The target is holo-[acyl-carrier-protein] synthase from Agrobacterium fabrum, an enzyme that attaches the phosphopantetheine arm to acyl carrier protein. The site lies on beta strands from the two ends of its chain, where hydrophobic side chains mix with polar and charged ones.

Target sequence: MIIGLGSDLIDIRRVEKSIERFGERFTHRCFTDIERAKSDGRKNRAASYAKRFAAKEACSKALGTGLANGVFWKDMGVVNLPGGKPTMILTNGAGARLAAMLPAGHRANIHLTITDDFPYAQAFVIIEALPVNG

Starting minibinder, 75 residues: MTEEQKKLTIKSLKLLAKMVRGIVEEHRDEPKFIRNLFKFFEKFARSKGISDKDIYEIMAEQLKDDPEFNEFYNN

Predicted structure:
Amino acid sequence: MIIGLGSDLIDIRRVEKSIERFGERFTHRCFTDIERAKSDGRKNRAASYAKRFAAKEACSKALGTGLANGVFWKDMGVVNLPGGKPTMILTNGAGARLAAMLPAGHRANIHLTITDDFPYAQAFVIIEALPVNG
Amino acid sequence: MTEEQKKLTIKSLKLLAKMVRGIVEEHRDEPKFIRNLFKFFEKFARSKGISDKDIYEIMAEQLKDDPEFNEFYNN
């Protein structure tokens, strides 16, 4: 069953300016080690960060909390499955919120799409509850 | 997919389409964003084994009068 949906659209240039102004203070504050390693290796570094920033915003909306109630930026990490498909791993307060949304005997499955078309980056997140036996 | 599983999946997708309608209204002046949302819905629904005909009918229930929806499906 679907238990959450979130979306976000962000101007890549705003993220680029934040990186330029605050550097590692911004990137370490908002992004996991995996996300920084992925983005810092990209030719279009700002777009990569912006897509991940949008993913966290979209995820926070899918959780129904926004960036509040113990749900922080680094608690929602974009990762890639084998074959390169993006998804998210939720930890700490975000993980606790996700667990609270699940019916008994269910596990979460997170569907993520991230894309960029300058000057915008966008993300969509679906949170699905699946029976643990199925 | 069993018929029961299909019915439950379609019911869930109908609720999702109502949420998609809300996002479309919030982003009325962002047609690329809206089209990418429709692509995401399609990709998700296909991953659940739902036919393209049923996907269209589910979305049309909410979006049949939306110009971006009609452009996306009927070009």
């Amino acid at each position: 069953m679907i238990i959450g949906l979130g979306s976000d659209l962000i101007d890549i240039r705003r993220v680029e300016k934040s990186i330029e102004r605050f550097g590692e203070r911004f990137t370490h504050r908002c992004f996991t080690d995996i996300e920084r390693a992925k983005s810092d290796g990209r030719k279009n570094r700002a777009a990569s960060y912006a897509k991940r920033f949008a993913a966290k915003e979209a995820c926070s909306k899918a959780l129904g909390t926004g960036l509040a109630n113990g749900v922080f930026w680094k608690d929602m990490g974009v990762v890639n499955l084998p074959g390169g498909k993006p998804t998210m791993i939720l930890t700490n307060g975000a993980g606790a919120r996700l667990a609270a949304m699940l019916p008994a005997g269910h596990r979460a499955n997170i569907h993520l799409t991230i894309t960029d078309d300058f000057p915008y980056a966008q993300a969509f997140v679906i949170i699905e509850a699946l029976p643990v036996n199925g | 997919m069993t018929e029961e599983q299909k019915k439950l999946t379609i019911k869930s997708l109908k609720l999702l389409a109502k949420m998609v309608r809300g996002i479309v209204e919030e982003h009325r002046d962002e047609p690329k964003f809206i089209r990418n949302l429709f692509k995401f819905f399609e990709k998700f629904a296909r991953s659940k084994g739902i036919s393209d005909k049923d996907i269209y009918e589910i979305m049309a229930e909410q979006l049949k009068d939306d110009p971006e929806f009609n452009e996306f499906y009927n070009n």

All structures and binding outcomes here come from computer prediction, with nothing measured. Each variant is compared with the working design, meaning the best one so far, and substitutions always refer to the binder. We begin with the starting sequence, which the model cannot place on the target with confidence.

The first variant, L16K/N36R/F40M, is disfavored by the calculation. It puts positive charges on helices 1 and 2 and replaces an aromatic ring with a flexible chain. With no reliable pose before or after, contacts cannot explain the result.

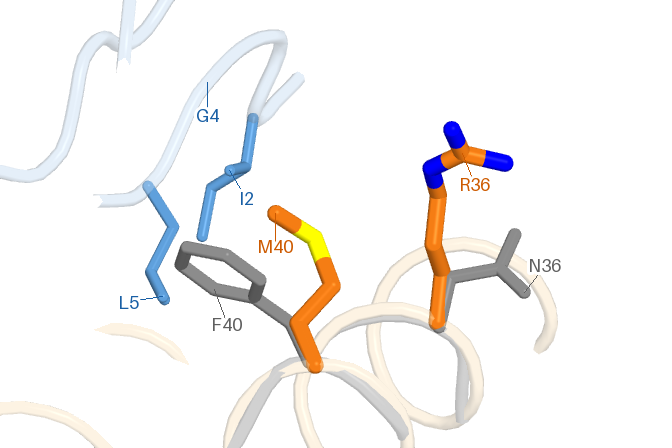
F40M and N36R near target I2, G4 and L5, with the old binder laid onto the new pose, old side chains in gray, new ones in orange and target residues in blue. Only one of the repeated predictions is pictured each time, with dashes for its possible hydrogen bonds; the text follows the consensus of the predictions, so the two can differ.

S12D/D29K/E30H is strongly favored by the calculation and becomes the working design. The binder now settles into a defined position. D12 on helix 1 lies against target I2, and H30, in the following loop, rests on target L9 and Y120, while K29 finds no lasting partner. A histidine ring plausibly suits that leucine and tyrosine better than a glutamate does, though the three substitutions share the credit.

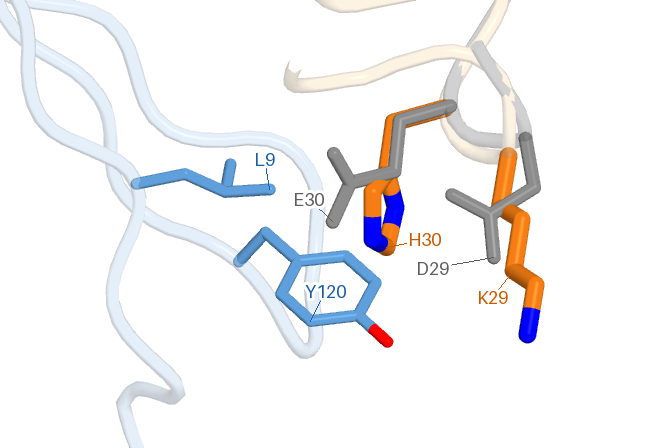
E30H and D29K, shown with target L9 and Y120.

D12H alone is strongly disfavored. The aspartate sits against target I2, whereas the histidine contacts M1 instead. This suggests that a small acidic side chain fits the beginning of the target's strand better than a bulkier ring does.

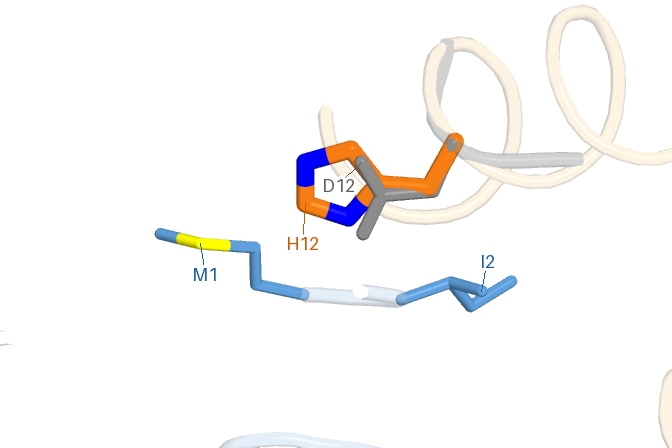
D12H beside target M1 and I2.

The calculation also comes out heavily against F40R. On helix 2, F40 covers target H111, T113, F124 and I126, and arginine keeps only T113 and F124. Other binder contacts go too: L16 with I126, F33 with F124, and F44 with E128. A charged group on this largely nonpolar patch seems to unsettle the packing of both helices.

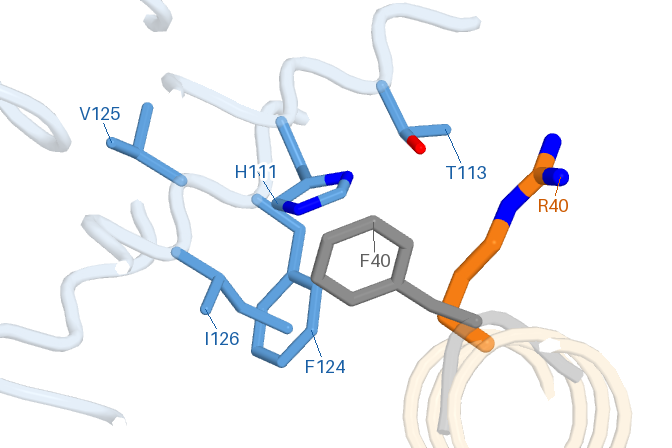
F40R with target H111, T113, F124, V125 and I126.

D12S/F40W/F44W is strongly disfavored, and the pose becomes uncertain. In the working design, F44 lies one turn beyond F40, against target I2, H111, I126 and E128. Two tryptophans may be too bulky here, but the variant also removes D12, which has already proved sensitive.

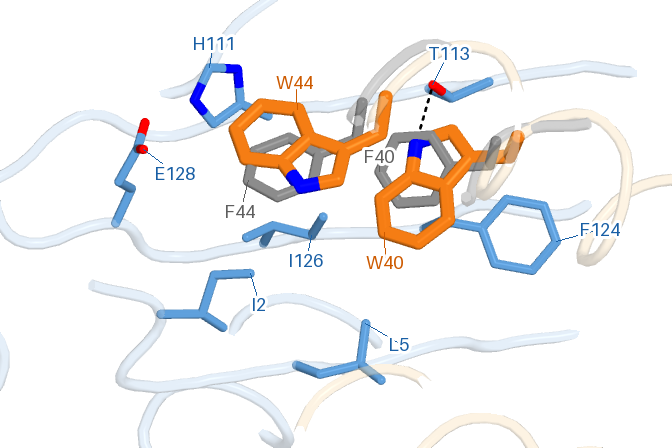
F40W and F44W among target I2, L5, H111, T113, F124, I126 and E128.

With V20A the calculation is essentially indifferent, so the valine stays. It only grazes target L5, and alanine makes no consistent contact. Nearby, binder I23 trades L5 and S7 for F124, H30 leaves L9, and K32 and F33 gain packing against D117 and T115. The interface appears able to absorb this small rearrangement.

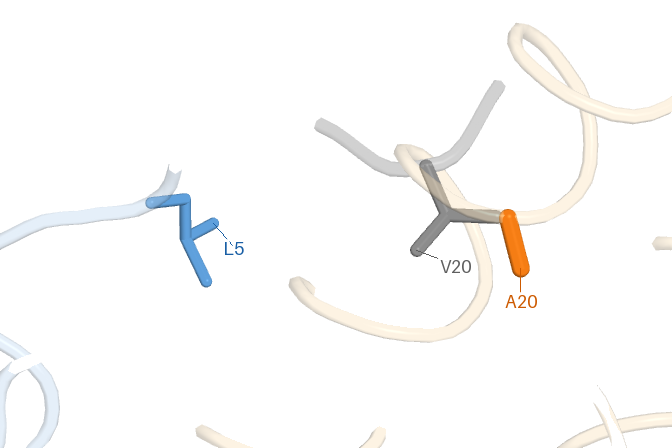
V20A next to target L5.

I23V/N36T/F44Y is disfavored. I23 on helix 1 rests on target L5 and S7, while the shorter valine just brushes S7 and F124. N36 on helix 2 hydrogen bonds to target Q122 and lies against F124; threonine gives up both and meets T115. Binder F33 also slides from D8 and F124 toward T115, D116 and D117. Y44 retains most of the phenylalanine's packing and adds a hydrogen bond to target E128, but the combination still loses ground, perhaps because of the two shortened side chains.

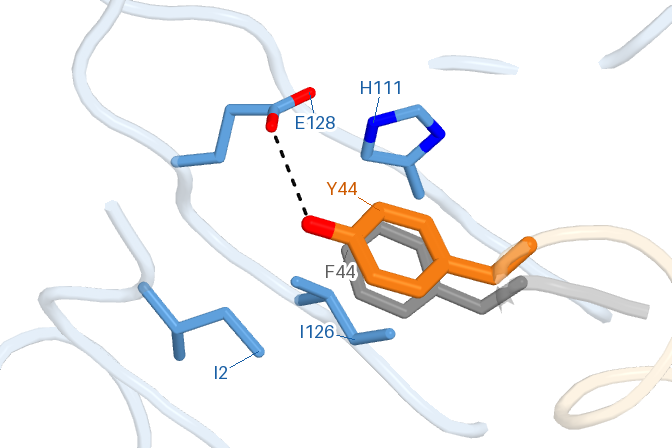
F44Y with target I2, H111, I126 and E128.

F33E/L37I/F44E is heavily disfavored by the calculation, leaving no dependable pose. F33 normally spans target D8, L9, Q122 and F124, and L37 also leans on F124. Replacing two rings with carboxylates removes hydrophobic surface and would bring negative charge close to target D8 and E128. That is a likely cause, although the effect of L37I cannot be separated out.

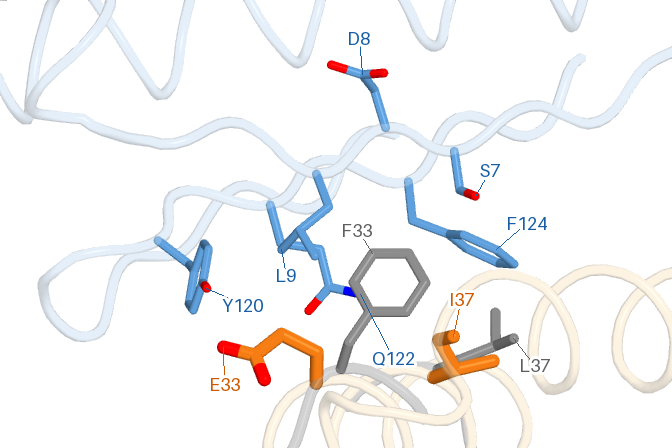
F33E and L37I near target S7, D8, L9, Y120, Q122 and F124.

F40H is strongly disfavored. Like arginine, histidine holds on to target T113 and F124 but lets go of H111 and I126, and binder F44 again loses E128. A flat ring is evidently not enough, and the position seems to need the size and nonpolar character of phenylalanine.

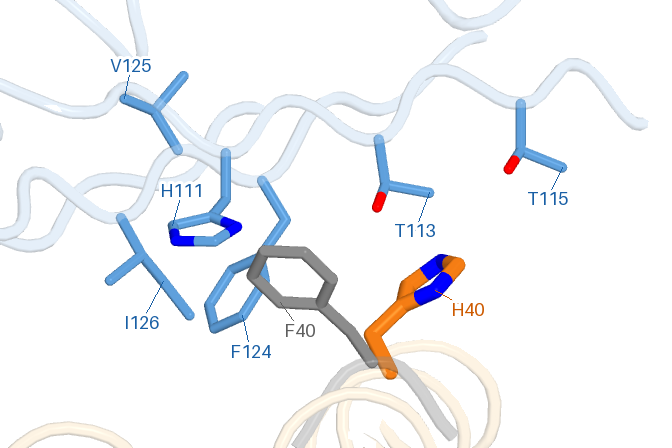
F40H with target H111, T113, T115, F124, V125 and I126.

For L16E/I23T/K32F, the calculation is again strongly unfavorable. L16 sits among target I2, L5 and I126, and glutamate loses I126 while placing a charge beside the other two. T23 leaves L5 and hardly reaches S7. At the start of helix 2, F32 can lie against target D117 but cannot form the lysine's salt bridge. Each substitution is a plausible chemical mismatch, and any of them could contribute.

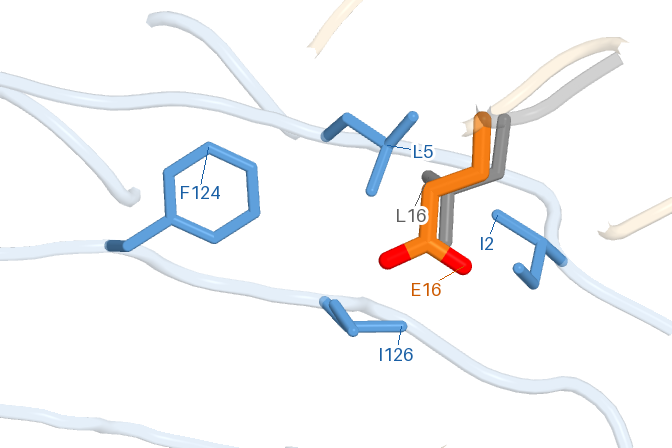
L16E with target I2, L5, F124 and I126.

D12N/K32A/F33M is disfavored by a wide margin. N12 contacts target M1 in place of I2, much as histidine did. Alanine removes the salt bridge to target D117, and M33 keeps D8, L9 and F124 but misses Q122. The loss may come from either of the missing charges, the missing ring, or a combination.

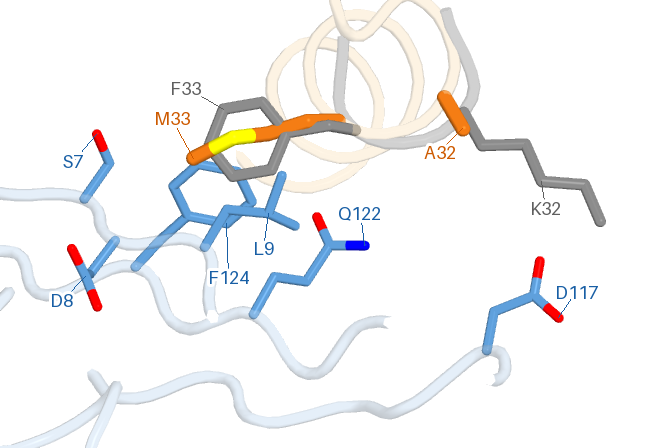
F33M and K32A with target S7, D8, L9, D117, Q122 and F124.

The calculation strongly disfavors D12F/L37K/F44D, and the binder no longer has a well-defined placement. The old side chains rest on target I2, on F124, and on the patch around I126, respectively. Putting charges at 37 and 44 probably spoils the hydrophobic face of helix 2, while position 12 once more loses its aspartate.

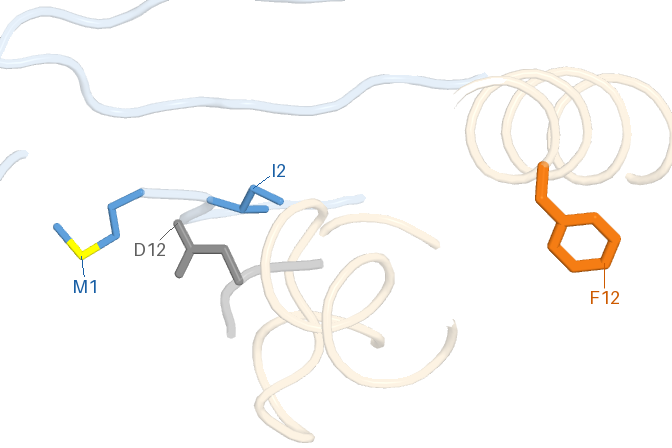
D12F near target M1 and I2, with the variant laid onto the earlier design's pose.

D12N/I23L/K32R, chemically a conservative set, is strongly disfavored. L23 still rests on target L5 and S7, and R32 preserves the salt bridge to D117. The visible losses are that N12 only skims target M1 and I2 and that binder F33 leaves D8. Given the result for D12H, I suspect the missing aspartate, but this variant does not isolate it.

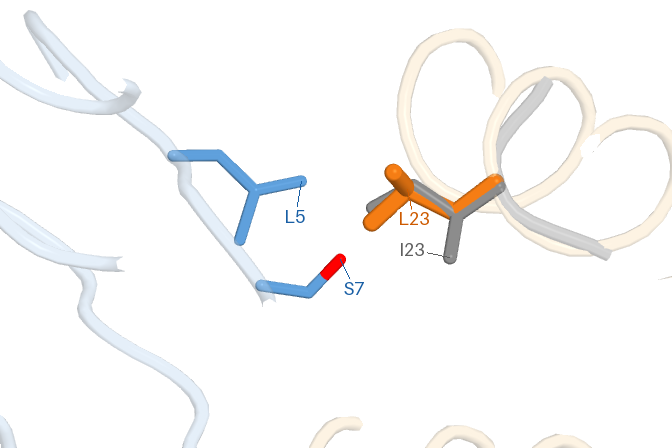
I23L against target L5 and S7.

M19S is neither favored nor disfavored, and it is not carried forward. The methionine on helix 1 lies on target L5, which serine scarcely reaches. Binder L16 and I23 gain contact with F124, while I23 leaves L5 and F33 leaves D8. K32 exchanges its salt bridge with D117 for a hydrogen bond to the backbone of target D116. These gains and losses may roughly cancel.

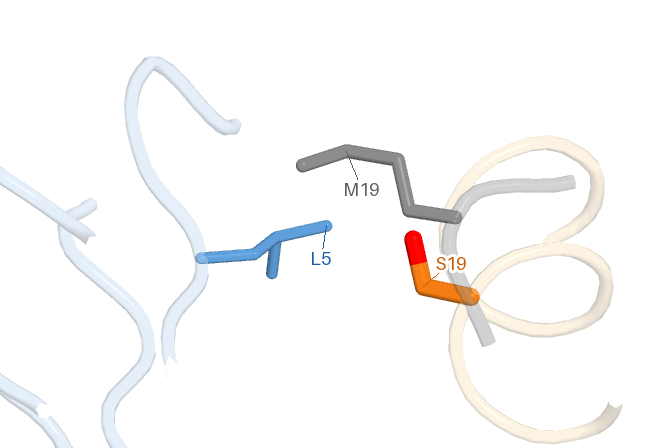
M19S beside target L5.

E42Q is favored by the calculation and joins the working design. Neither side chain at this helix 2 position makes steady contact with the target, so the contacts do not explain the gain. Removing a negative charge could affect the helix itself or the overall electrostatics, but that is conjecture.

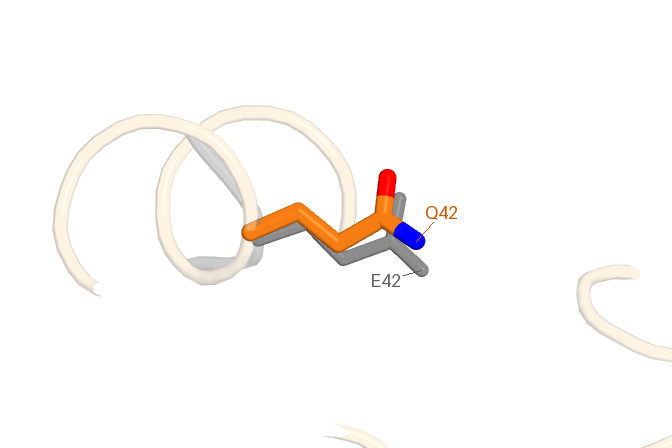
E42Q, with no target residue close enough to be drawn.

D54E/M59L/E71D leaves the calculation about where it was and is not kept. These are mild substitutions in helices 3 and 4, and none of the positions engages the target before or after. Binder D12 gains packing against target I2, without a noticeable benefit.

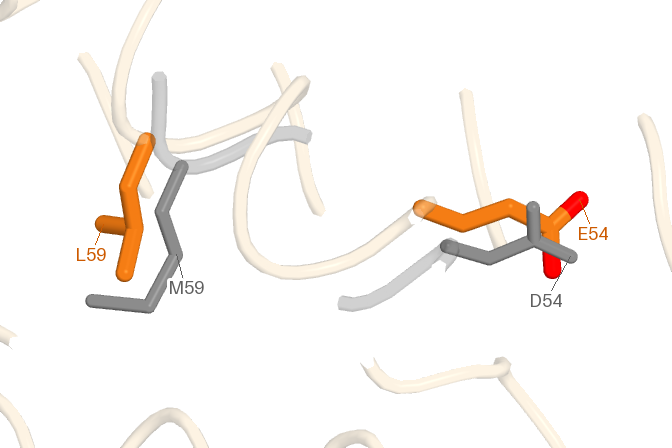
D54E and M59L, with no target residue within drawing range.

The calculation disfavors L8E/H30N/N70E. Binder positions 8 and 70 have no regular target partner in either form. At position 30, asparagine keeps target L9 but loses Y120, which fits the idea that the histidine ring is useful there. The two added negative charges could also play a part.

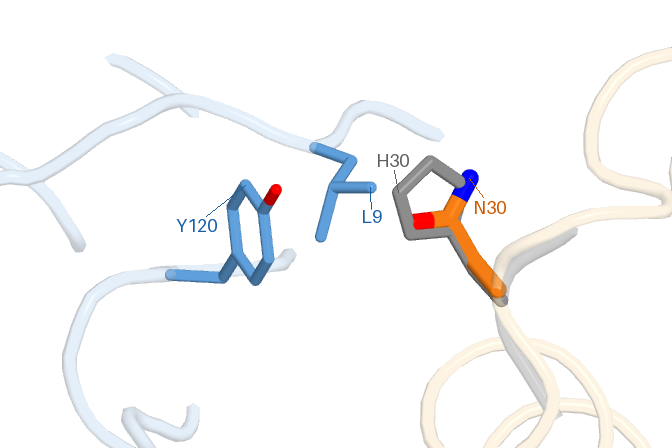
H30N with target L9 and Y120.

L15K/I50M/E71D is favored, and all three substitutions pass into the working design. K15 on helix 1 makes glancing contact with target I2, where leucine had no steady contact. M50, in a loop, and D71 stay clear of the target. So small a contact change explains little. E71D also appeared in a neutral variant, which hints at the other two without settling the matter.

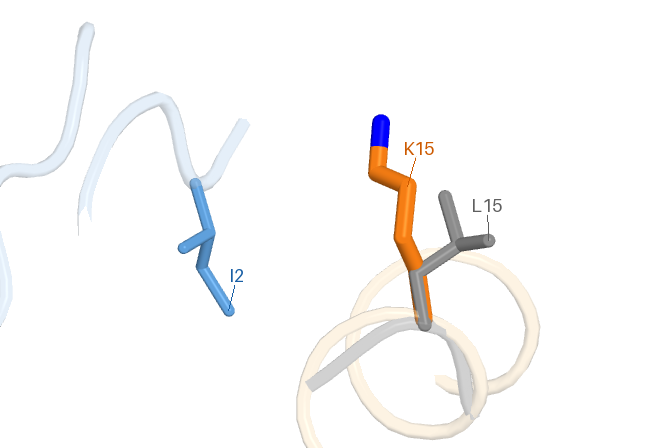
L15K near target I2.

F33L/N36H/K48R is strongly disfavored by the calculation. L33 keeps target Q122 but moves from D8, L9 and F124 to D116 and D117. H36 gives up Q122 and F124, hydrogen bonding to T113 and touching T115 instead. At the far end of helix 2, R48 retains the lysine's salt bridge to target E128 and adds a hydrogen bond to H111. Helix 1 contacts shift as well, with L16 leaving I2 and I23 moving from L5 to F124, and H30 loses L9. The new hydrogen bonds apparently cannot make up for the disturbed packing.

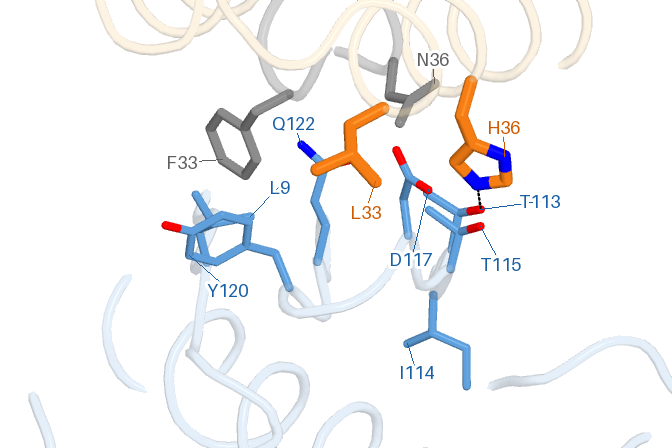
F33L and N36H with target L9, T113, I114, T115, D117, Y120 and Q122.

The best design overall therefore carries S12D/L15K/D29K/E30H/E42Q/I50M/E71D. The calculation favors it strongly over the start and predicts its interface with confidence.

Final sequence: MTEEQKKLTIKDLKKLAKMVRGIVEEHRKHPKFIRNLFKFFQKFARSKGMSDKDIYEIMAEQLKDDPEFNDFYNN

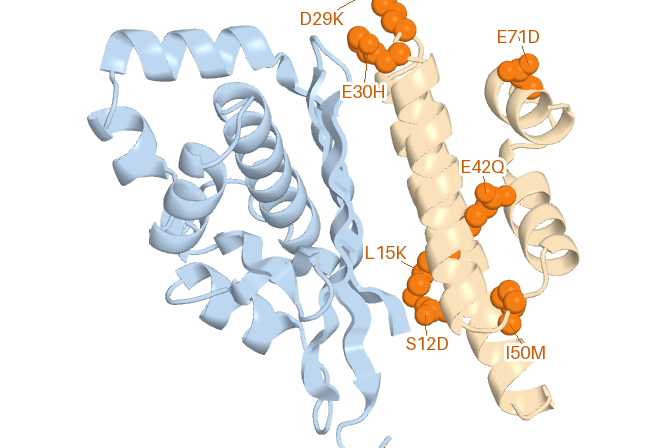
The final complex, with the target in pale blue, the binder in pale orange and side chains that differ from the start as orange spheres.

For this target, the predictions favor a hydrophobic face laid across the strands, with polar partners at its edges. Helix 2 supplies F33 over target D8, L9, Q122 and F124, L37 on F124, F40 over H111, T113, F124, V125 and I126, and F44 by I2, H111, I126 and E128. The case for phenylalanine is firmest at 40, where single substitutions test it, while the evidence at 33 and 44 comes from combinations. Helix 1 adds aliphatic packing, with L16 on target I2, L5 and I126, and I23 on L5 and S7. Binder positions 19 and 20 each tolerate a smaller side chain.

Around that core, the predictions favor aspartate at 12, which in the final model rests on target M1 and I2 and hydrogen bonds to the backbone of I2. Every variant that replaces it fares much worse. The preferred design also has N36 hydrogen bonding to target Q122, H30 against L9 and Y120, and H27 on L9. K32 and K48 pair with target D117 and E128 at opposite ends of helix 2, though M19S suggests that the first of these salt bridges can be exchanged for another polar contact.

The changes to avoid, as far as the predictions go, are charged or polar residues in the hydrophobic face, paired tryptophans at 40 and 44 (tested only alongside D12S), and new hydrogen bonds that come at the cost of existing packing. With the interface intact, substitutions away from it, such as E42Q, can still improve the predicted binding.